Biochemist: The target is the septum site-determining protein MinC from Bacillota.

Target sequence: MTRETVNNSSSTKPSVDSGFPIELEGLVDDNTILVQRTLRSGQSICHDGNVVVMGDVNPGAEIVAAGNIIVMGALRGVVHAGAQGDNDALVLAFRLRPTQLRIANHITRPPEEEESDPDYPEVARIKNDVVTIETFNAQMK

Starting minibinder: DDELEELLEEFEEEEEEFIEAAIEFAKGGAKSEEAREKFIENFPPWWEVKNRLQALLKARAEEEEQ

Predicted complex (target, then binder):
């Protein structure tokens, strides 16, 4: 499908460059953007703040954020939170199965097979200089 | 129908609340206990309504359009 919506709306918001429509709702608060759709292969987001995606992030898609990344769906692409060196940045996903996950300067790659968890969100963050993945529930600190 | 309209209205309310909670969590990250609690409280209602809505829409699409 061709890149049809970019022509008239080139109004330079914090934007995605990979030729898919920008449907940002403008719920930007403290430099946070909201994306209400799935990111598909070949699409990427680069934002100097936090990114919230209400949808999936498929393999071949990429998110780079200076702050936190929240994906309310299956995160299977490449993500980089804290891209300007923020070691306190986190990545949360309903299903955290990234191709590659980086927080600040720490890279990790998940195991090949999935050790299925219940349907709970998962959070990745740096603890003791190691990227740690935990189930996000009421007892998480 | 009236059921679909009511469910859409319910979903709109729950999703708006949840999105706000998700944005607050993104801003506070691991440091804000309040933002974390709000996100956890708003997740189950949103998830349940979303699933009900998706199921209804899928059932109608299977009969009406294909």
């Amino acid at each position: 499908m061709t890149r049809e919506t970019v022509n008239n709306s080139s109004s330079t918001k914090p934007s995605v460059d990979s030729g898919f429509p920008i449907e940002l709702e403008g719920l930007v608060d403290d430099n946070t953007i909201l994306v209400q759709r799935t990111l598909r292969s070949g699409q990427s987001i680069c934002h100097d703040g936090n990114v919230v995606v209400m949808g999936d992030v498929n393999p071949g898609a990429e998110i780079v954020a200076a702050g936190n990344i929240i994906v309310m769906g299956a995160l299977r692409g490449v993500v980089h939170a804290g891209a300007q060196g923020d070691n306190d940045a986190l990545v949360l996903a309903f299903r955290l199965r990234p191709t590659q996950l980086r927080i600040a300067n720490h890279i990790t790659r998940p195991p090949e097979e999935e050790e299925s968890d219940p349907d709970y969100p998962e959070v990745a963050r740096i603890k003791n200089d190691v990227v740690t993945i935990e189930t996000f529930n009421a007892q998480m600190k | 129908d009236d059921e679909l309209e009511e469910l859409l209205e319910e979903f709109e309310e729950e999703e708006e609340e949840f999105i706000e909670a998700a944005i607050e969590f993104a801003k506070g990250g691991a440091k804000s206990e309040e933002a974390r609690e709000k996100f956890i409280e708003n997740f189950p209602p949103w998830w349940e309504v979303k699933n009900r809505l998706q199921a209804l829409l899928k059932a109608r699409a299977e009969e009406e359009e294909q």

Structural biologist: All the structures and binding effects we discuss are computed predictions, not measurements.

Biochemist: The first mutant of the binder is F25L+A30S. What happens?

Structural biologist: F25, in helix 1, lies against the target's I70, L90, L92 and F136, and A30, in the following loop, meets its R125. The pair is predicted to be beneficial and becomes the working design. L25 keeps MinC's I70 and F136, while S30 only grazes the surface. The binder's A26 and F39 gain the target's I70 and P121, respectively. Perhaps the smaller leucine lets its neighbors settle closer, but neither substitution is isolated.

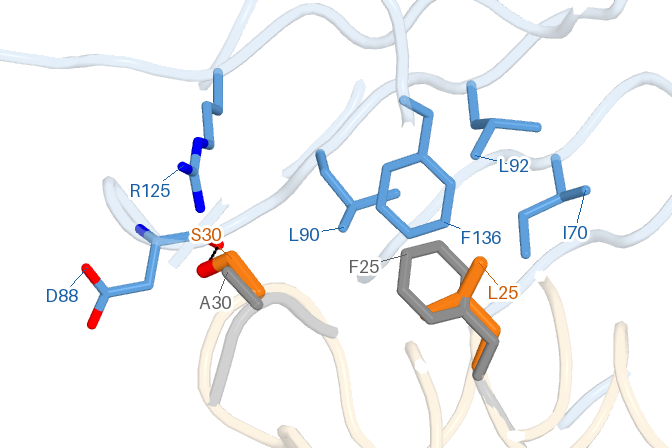
F25L+A30S, with old side chains gray, new ones orange, and target residues, including I70, R125 and F136, blue. Only one of the repeated predictions is pictured each time, with dashes for its possible hydrogen bonds; the description keeps to bonds found in a majority of the models.

Biochemist: What about F43Y?

Structural biologist: F43, in helix 2, nestles among MinC's M72, F94, Y120 and P121. Tyrosine is computed to be unfavorable, so F43 stays. Y43 hydrogen-bonds to the target's D119 backbone but loses M72. The polar bond probably fails to repay the lost nonpolar packing.

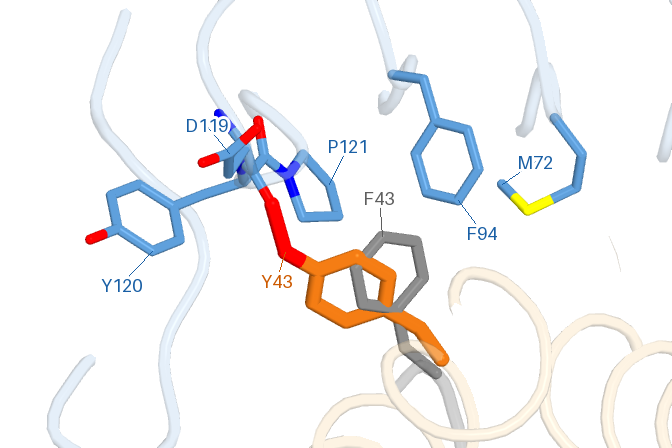
F43Y beside target residues M72, F94, D119, Y120 and P121.

Biochemist: And E15Y+L53A?

Structural biologist: E15, in helix 1, just brushes MinC's M54, and L53, in helix 2, has no persistent target contact. This mutant is predicted to be strongly deleterious. Y15 does hydrogen-bond to the target's Q36 and rest on M54, while A53 stays clear, so contacts don't explain the drop. Trimming the leucine might weaken the binder's own fold.

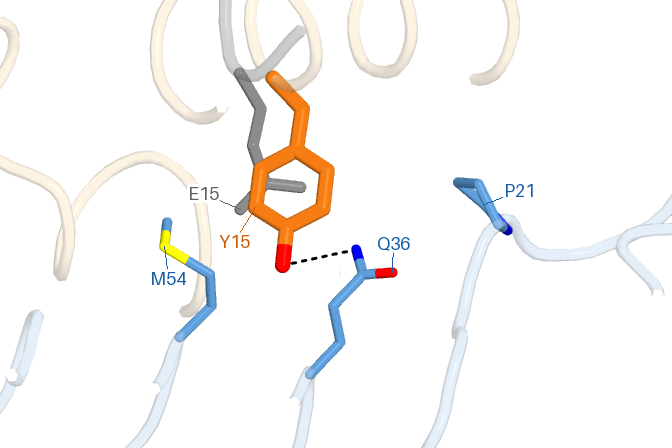
E15Y with target residues P21, Q36 and M54.

Biochemist: How does I19L+K31R fare?

Structural biologist: I19, in helix 1, covers MinC's L34 and M54, and the loop's K31 forms a salt bridge with the target's D88. The combination is computed to be unfavorable. Both new residues keep those partners, but the binder's W46 loses the target's M54. Moving the branch point of side chain 19 may disturb the fit nearby, though arginine could also contribute.

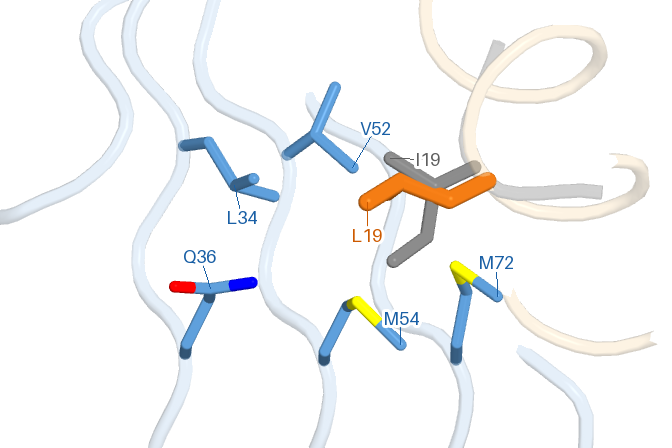
I19L near target residues L34, V52 and M54.

Biochemist: What does L25I+K31Y do?

Structural biologist: L25 touches MinC's I70 and F136, and K31 pairs with its D88. The effect is predicted to be strongly deleterious. I25 trades the target's I70 for L92, and Y31 leans on its F136, with no charge left for the salt bridge. The binder's F18 and F43 also lose MinC's M54 and Y120, respectively. Lost charge pairing, shifted packing or both could be responsible.

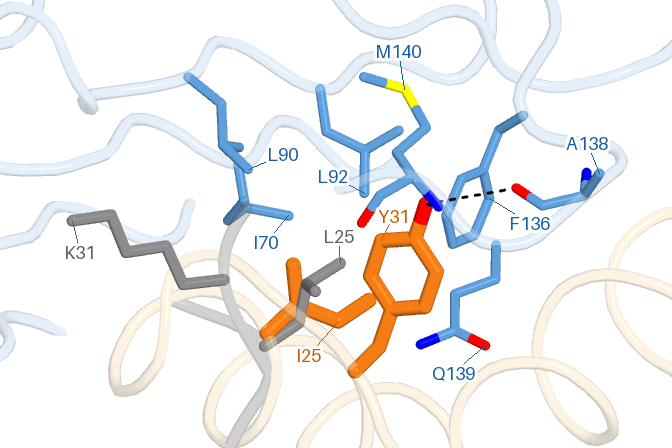
L25I+K31Y with target residues including I70, L92 and F136.

Biochemist: And S30L?

Structural biologist: S30 only skims the target's D88, L90 and R125. Leucine is computed to be favorable and joins F25L in the working design. It reaches MinC's L90, R125, F136, M140 and K141. A longer side chain probably spans a gap that serine leaves open, and leucine suits both the nonpolar residues and the hydrocarbon stems of arginine and lysine.

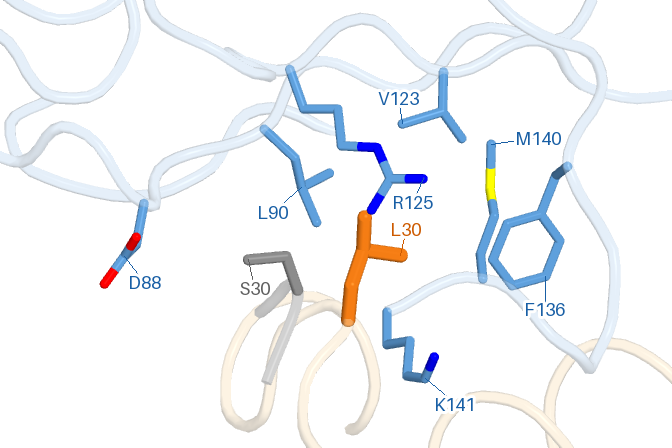
S30L among target residues L90, R125, F136, M140 and K141.

Biochemist: What comes of E12R+E15Y?

Structural biologist: Both sit in helix 1, where E12 has no lasting partner on MinC and E15 lightly touches its Q36 and M54. Together they are predicted to be deleterious. R12 stays free, and Y15 again bonds to the target's Q36 and meets M54. Tyrosine is the suspect, being at the interface, but this pair alone can't establish that.

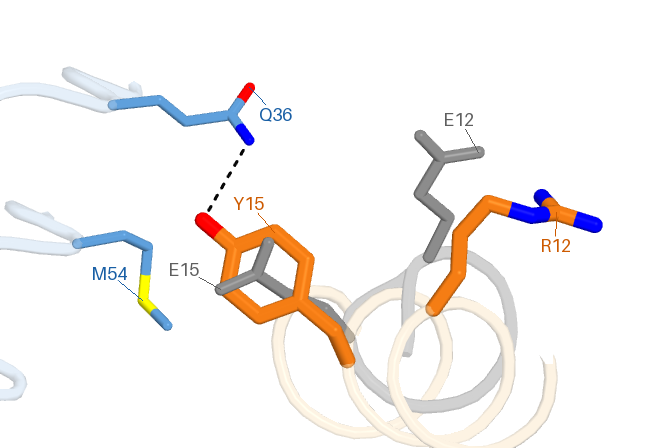
E12R+E15Y with target residues Q36 and M54.

Biochemist: How about A22W?

Structural biologist: A22, in helix 1, makes glancing contact with the target's strand residues V52 and I70. Tryptophan is computed to be highly unfavorable. It lies against MinC's M72, while the binder's F43 loses that methionine and its F18 and W46 lose the target's M54. The bulky ring seems to displace established contacts, so light contact needn't mean spare room.

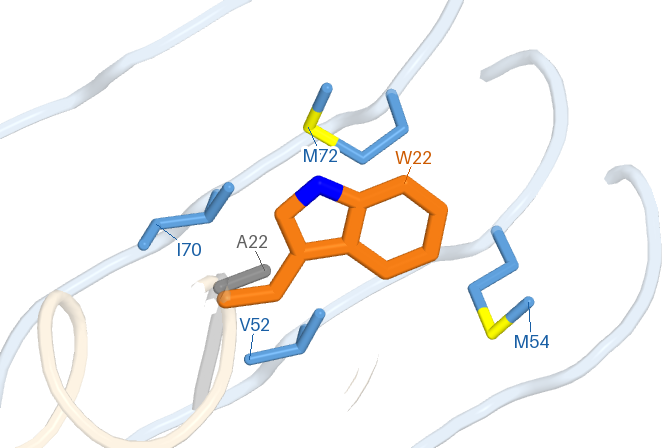
A22W beside target residues V52, M54, I70 and M72.

Biochemist: And E15Y+N51R?

Structural biologist: E15 grazes MinC's Q36 and M54, while N51, in helix 2, has no stable target contact. The mutant is predicted to be strongly deleterious. Y15 makes the same contacts as before, and R51 finds no partner, leaving the size of the loss unexplained.

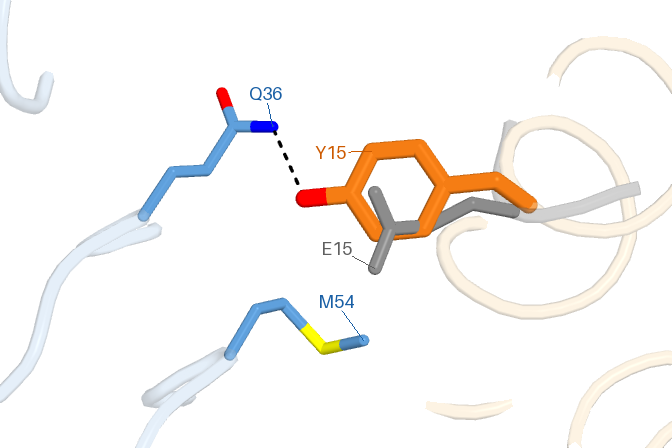
E15Y near target residues Q36 and M54.

Biochemist: What does E12R do alone?

Structural biologist: E12 doesn't engage the target, and reversing its charge is predicted to be neutral, so the working design stands. R12 doesn't engage it either. That points to tyrosine as the liability in E12R+E15Y.

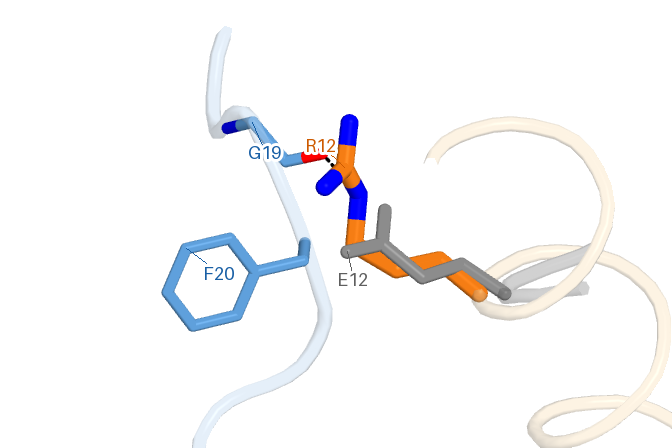
E12R with target residues G19 and F20.

Biochemist: And E12R+K50R?

Structural biologist: Like E12, K50 in helix 2 lacks a consistent contact with MinC. The pair is computed to make no appreciable difference and isn't kept. Neither arginine picks up a target partner, which is probably why both are tolerated.

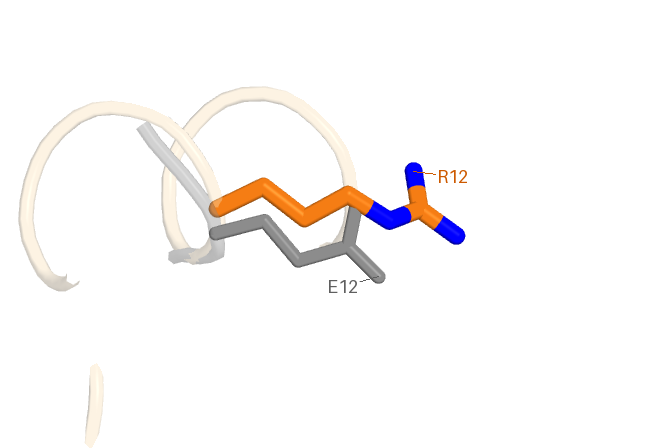
E12R, with no target residue near enough to draw.

Biochemist: What happens with W46V+W47I?

Structural biologist: In helix 2, W46 covers the target's M54 and M72, and W47 meets its F94 and D119. Replacing both is predicted to be strongly deleterious. The mutant can't be placed reliably on MinC, so its contacts are unknown. Small branched side chains presumably can't cover what the broad rings do, though I can't say which ring matters more.

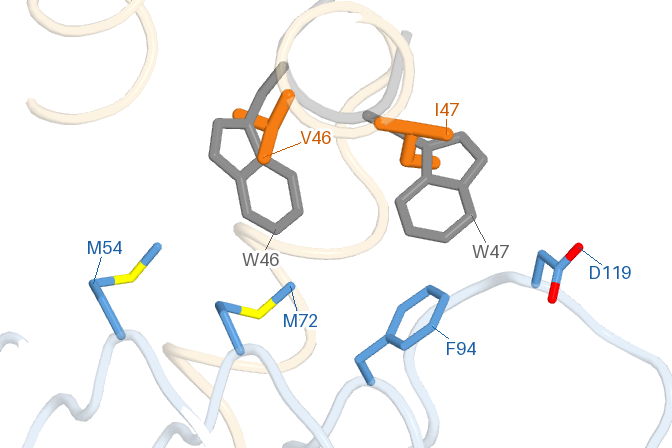
W46V+W47I laid onto the earlier design's pose, with target residues M54, M72, F94 and D119.

Biochemist: How does L30N+I40A compare?

Structural biologist: L30 fills the patch around MinC's L90, R125 and M140, and I40, in helix 2, rests on its F136, N137 and A138. The change is predicted to be neutral, and the working design keeps L30 and I40. N30 retains only the target's R125, and A40 scarcely reaches the surface. The binder's K31 and R36 gain packing against MinC's D88 and A138, respectively, which may compensate.

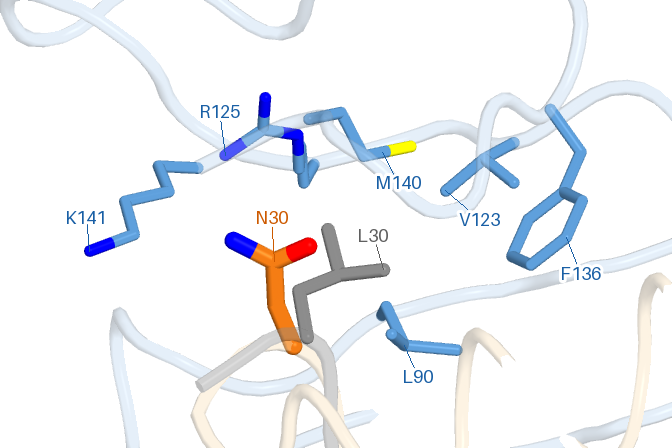
L30N among target residues L90, R125, F136, M140 and K141.

Biochemist: What about I40V+F43T?

Structural biologist: I40 lies along the target's F136, N137 and A138, and F43 contacts its M72, F94, Y120 and P121. This mutant is computed to be highly unfavorable. V40 loses MinC's N137, and T43 holds on to its F94 alone. Since even alanine at 40 is tolerated alongside L30N, losing the ring at 43 is the likelier cause.

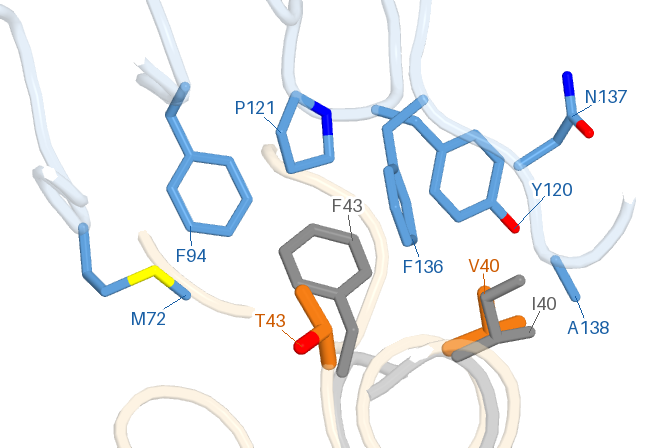
I40V+F43T with target residues including M72, F94, P121 and F136.

Biochemist: And I19Y+I23V?

Structural biologist: Along helix 1, I19 meets MinC's L34 and M54, and I23 meets its V28. The substitutions are predicted to be strongly deleterious together. Both new residues keep the same partners, so contacts offer no explanation. With I19L+K31R in mind, position 19 may prefer isoleucine's shape, but neither mutant isolates it.

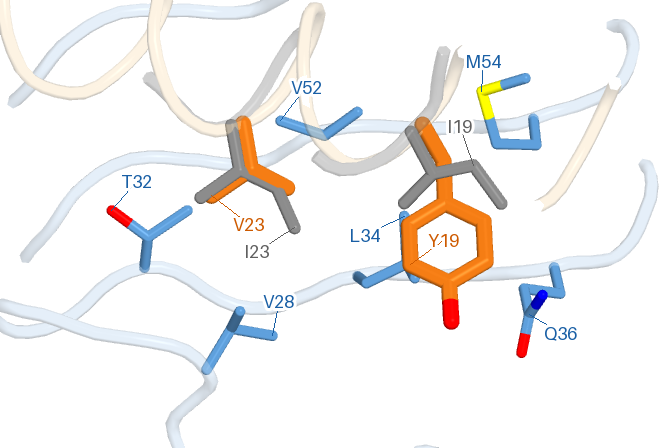
I19Y+I23V beside target residues V28, L34 and M54.

Biochemist: What does E15Y do by itself?

Structural biologist: E15 sits just within reach of the target's Q36 and M54. Tyrosine alone is computed to be unfavorable, despite bonding to that glutamine and packing against the methionine. Perhaps the glutamate's charge or helix preference is worth more. The larger losses with L53A or N51R suggest that those substitutions carry costs of their own.

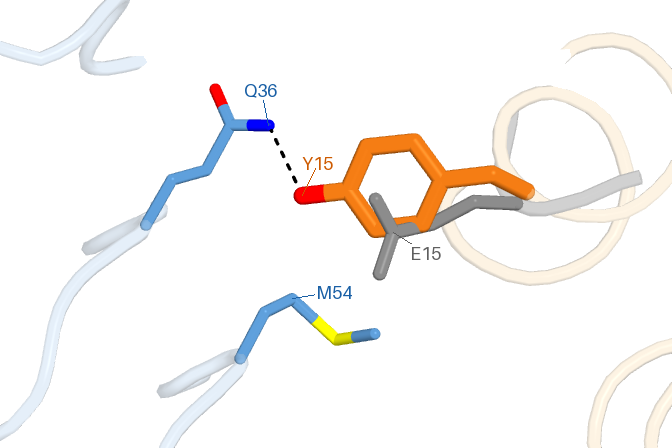
E15Y beside target residues Q36 and M54.

Biochemist: Which design comes out best overall?

Structural biologist: The one carrying F25L+A30L relative to the start, with position 30 changed by way of serine. Together the substitutions are predicted to be strongly beneficial, and the interface is modelled with confidence.

Final sequence: DDELEELLEEFEEEEEEFIEAAIELAKGGLKSEEAREKFIENFPPWWEVKNRLQALLKARAEEEEQ

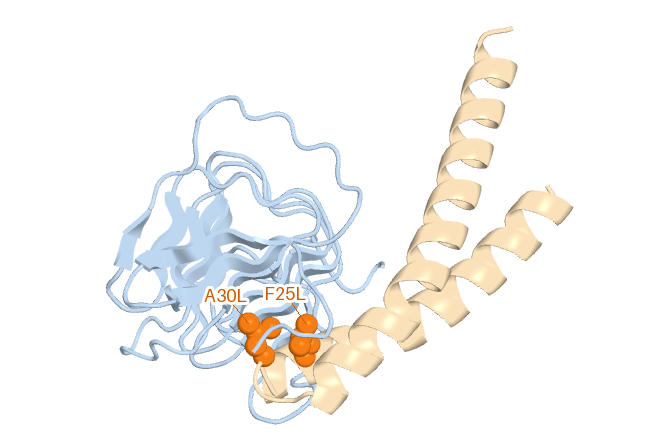
The final complex, with the target pale blue, the binder pale orange, and side chains that differ from the start as orange spheres.

Biochemist: So what does MinC want from a binder?

Structural biologist: The predictions favor closely fitted nonpolar coverage of its strands and neighboring loops. The binder's aromatic F18, F39, F43, W46 and W47 cover the region around the target's M54, M72 and F94, with phenylalanine preferred to tyrosine at 43. Helix 1 does best with isoleucines at 19 and 23, a small residue at 22 and leucine at 25, although only 22 is varied alone. In the loop, leucine at 30 reaches the patch around MinC's R125 and F136, and the binder's I40 packs nearby, but L30N+I40A shows some latitude there. At the rim, the binder's K27 pairs with the target's D29, its A26 bonds to the target's N68, and its R36 bonds to the target's backbone, none of them probed by substitution.

The predictions argue against bulk at binder position 22, tyrosine at 15, and shrinking the rings at 43 or at 46 and 47 together. Arginine at 12 or 50 gains nothing, and positions 51 and 53 deserve caution despite lying off the interface. Overall, they favor extending contact where there is room while preserving the packing on MinC's M54 and M72.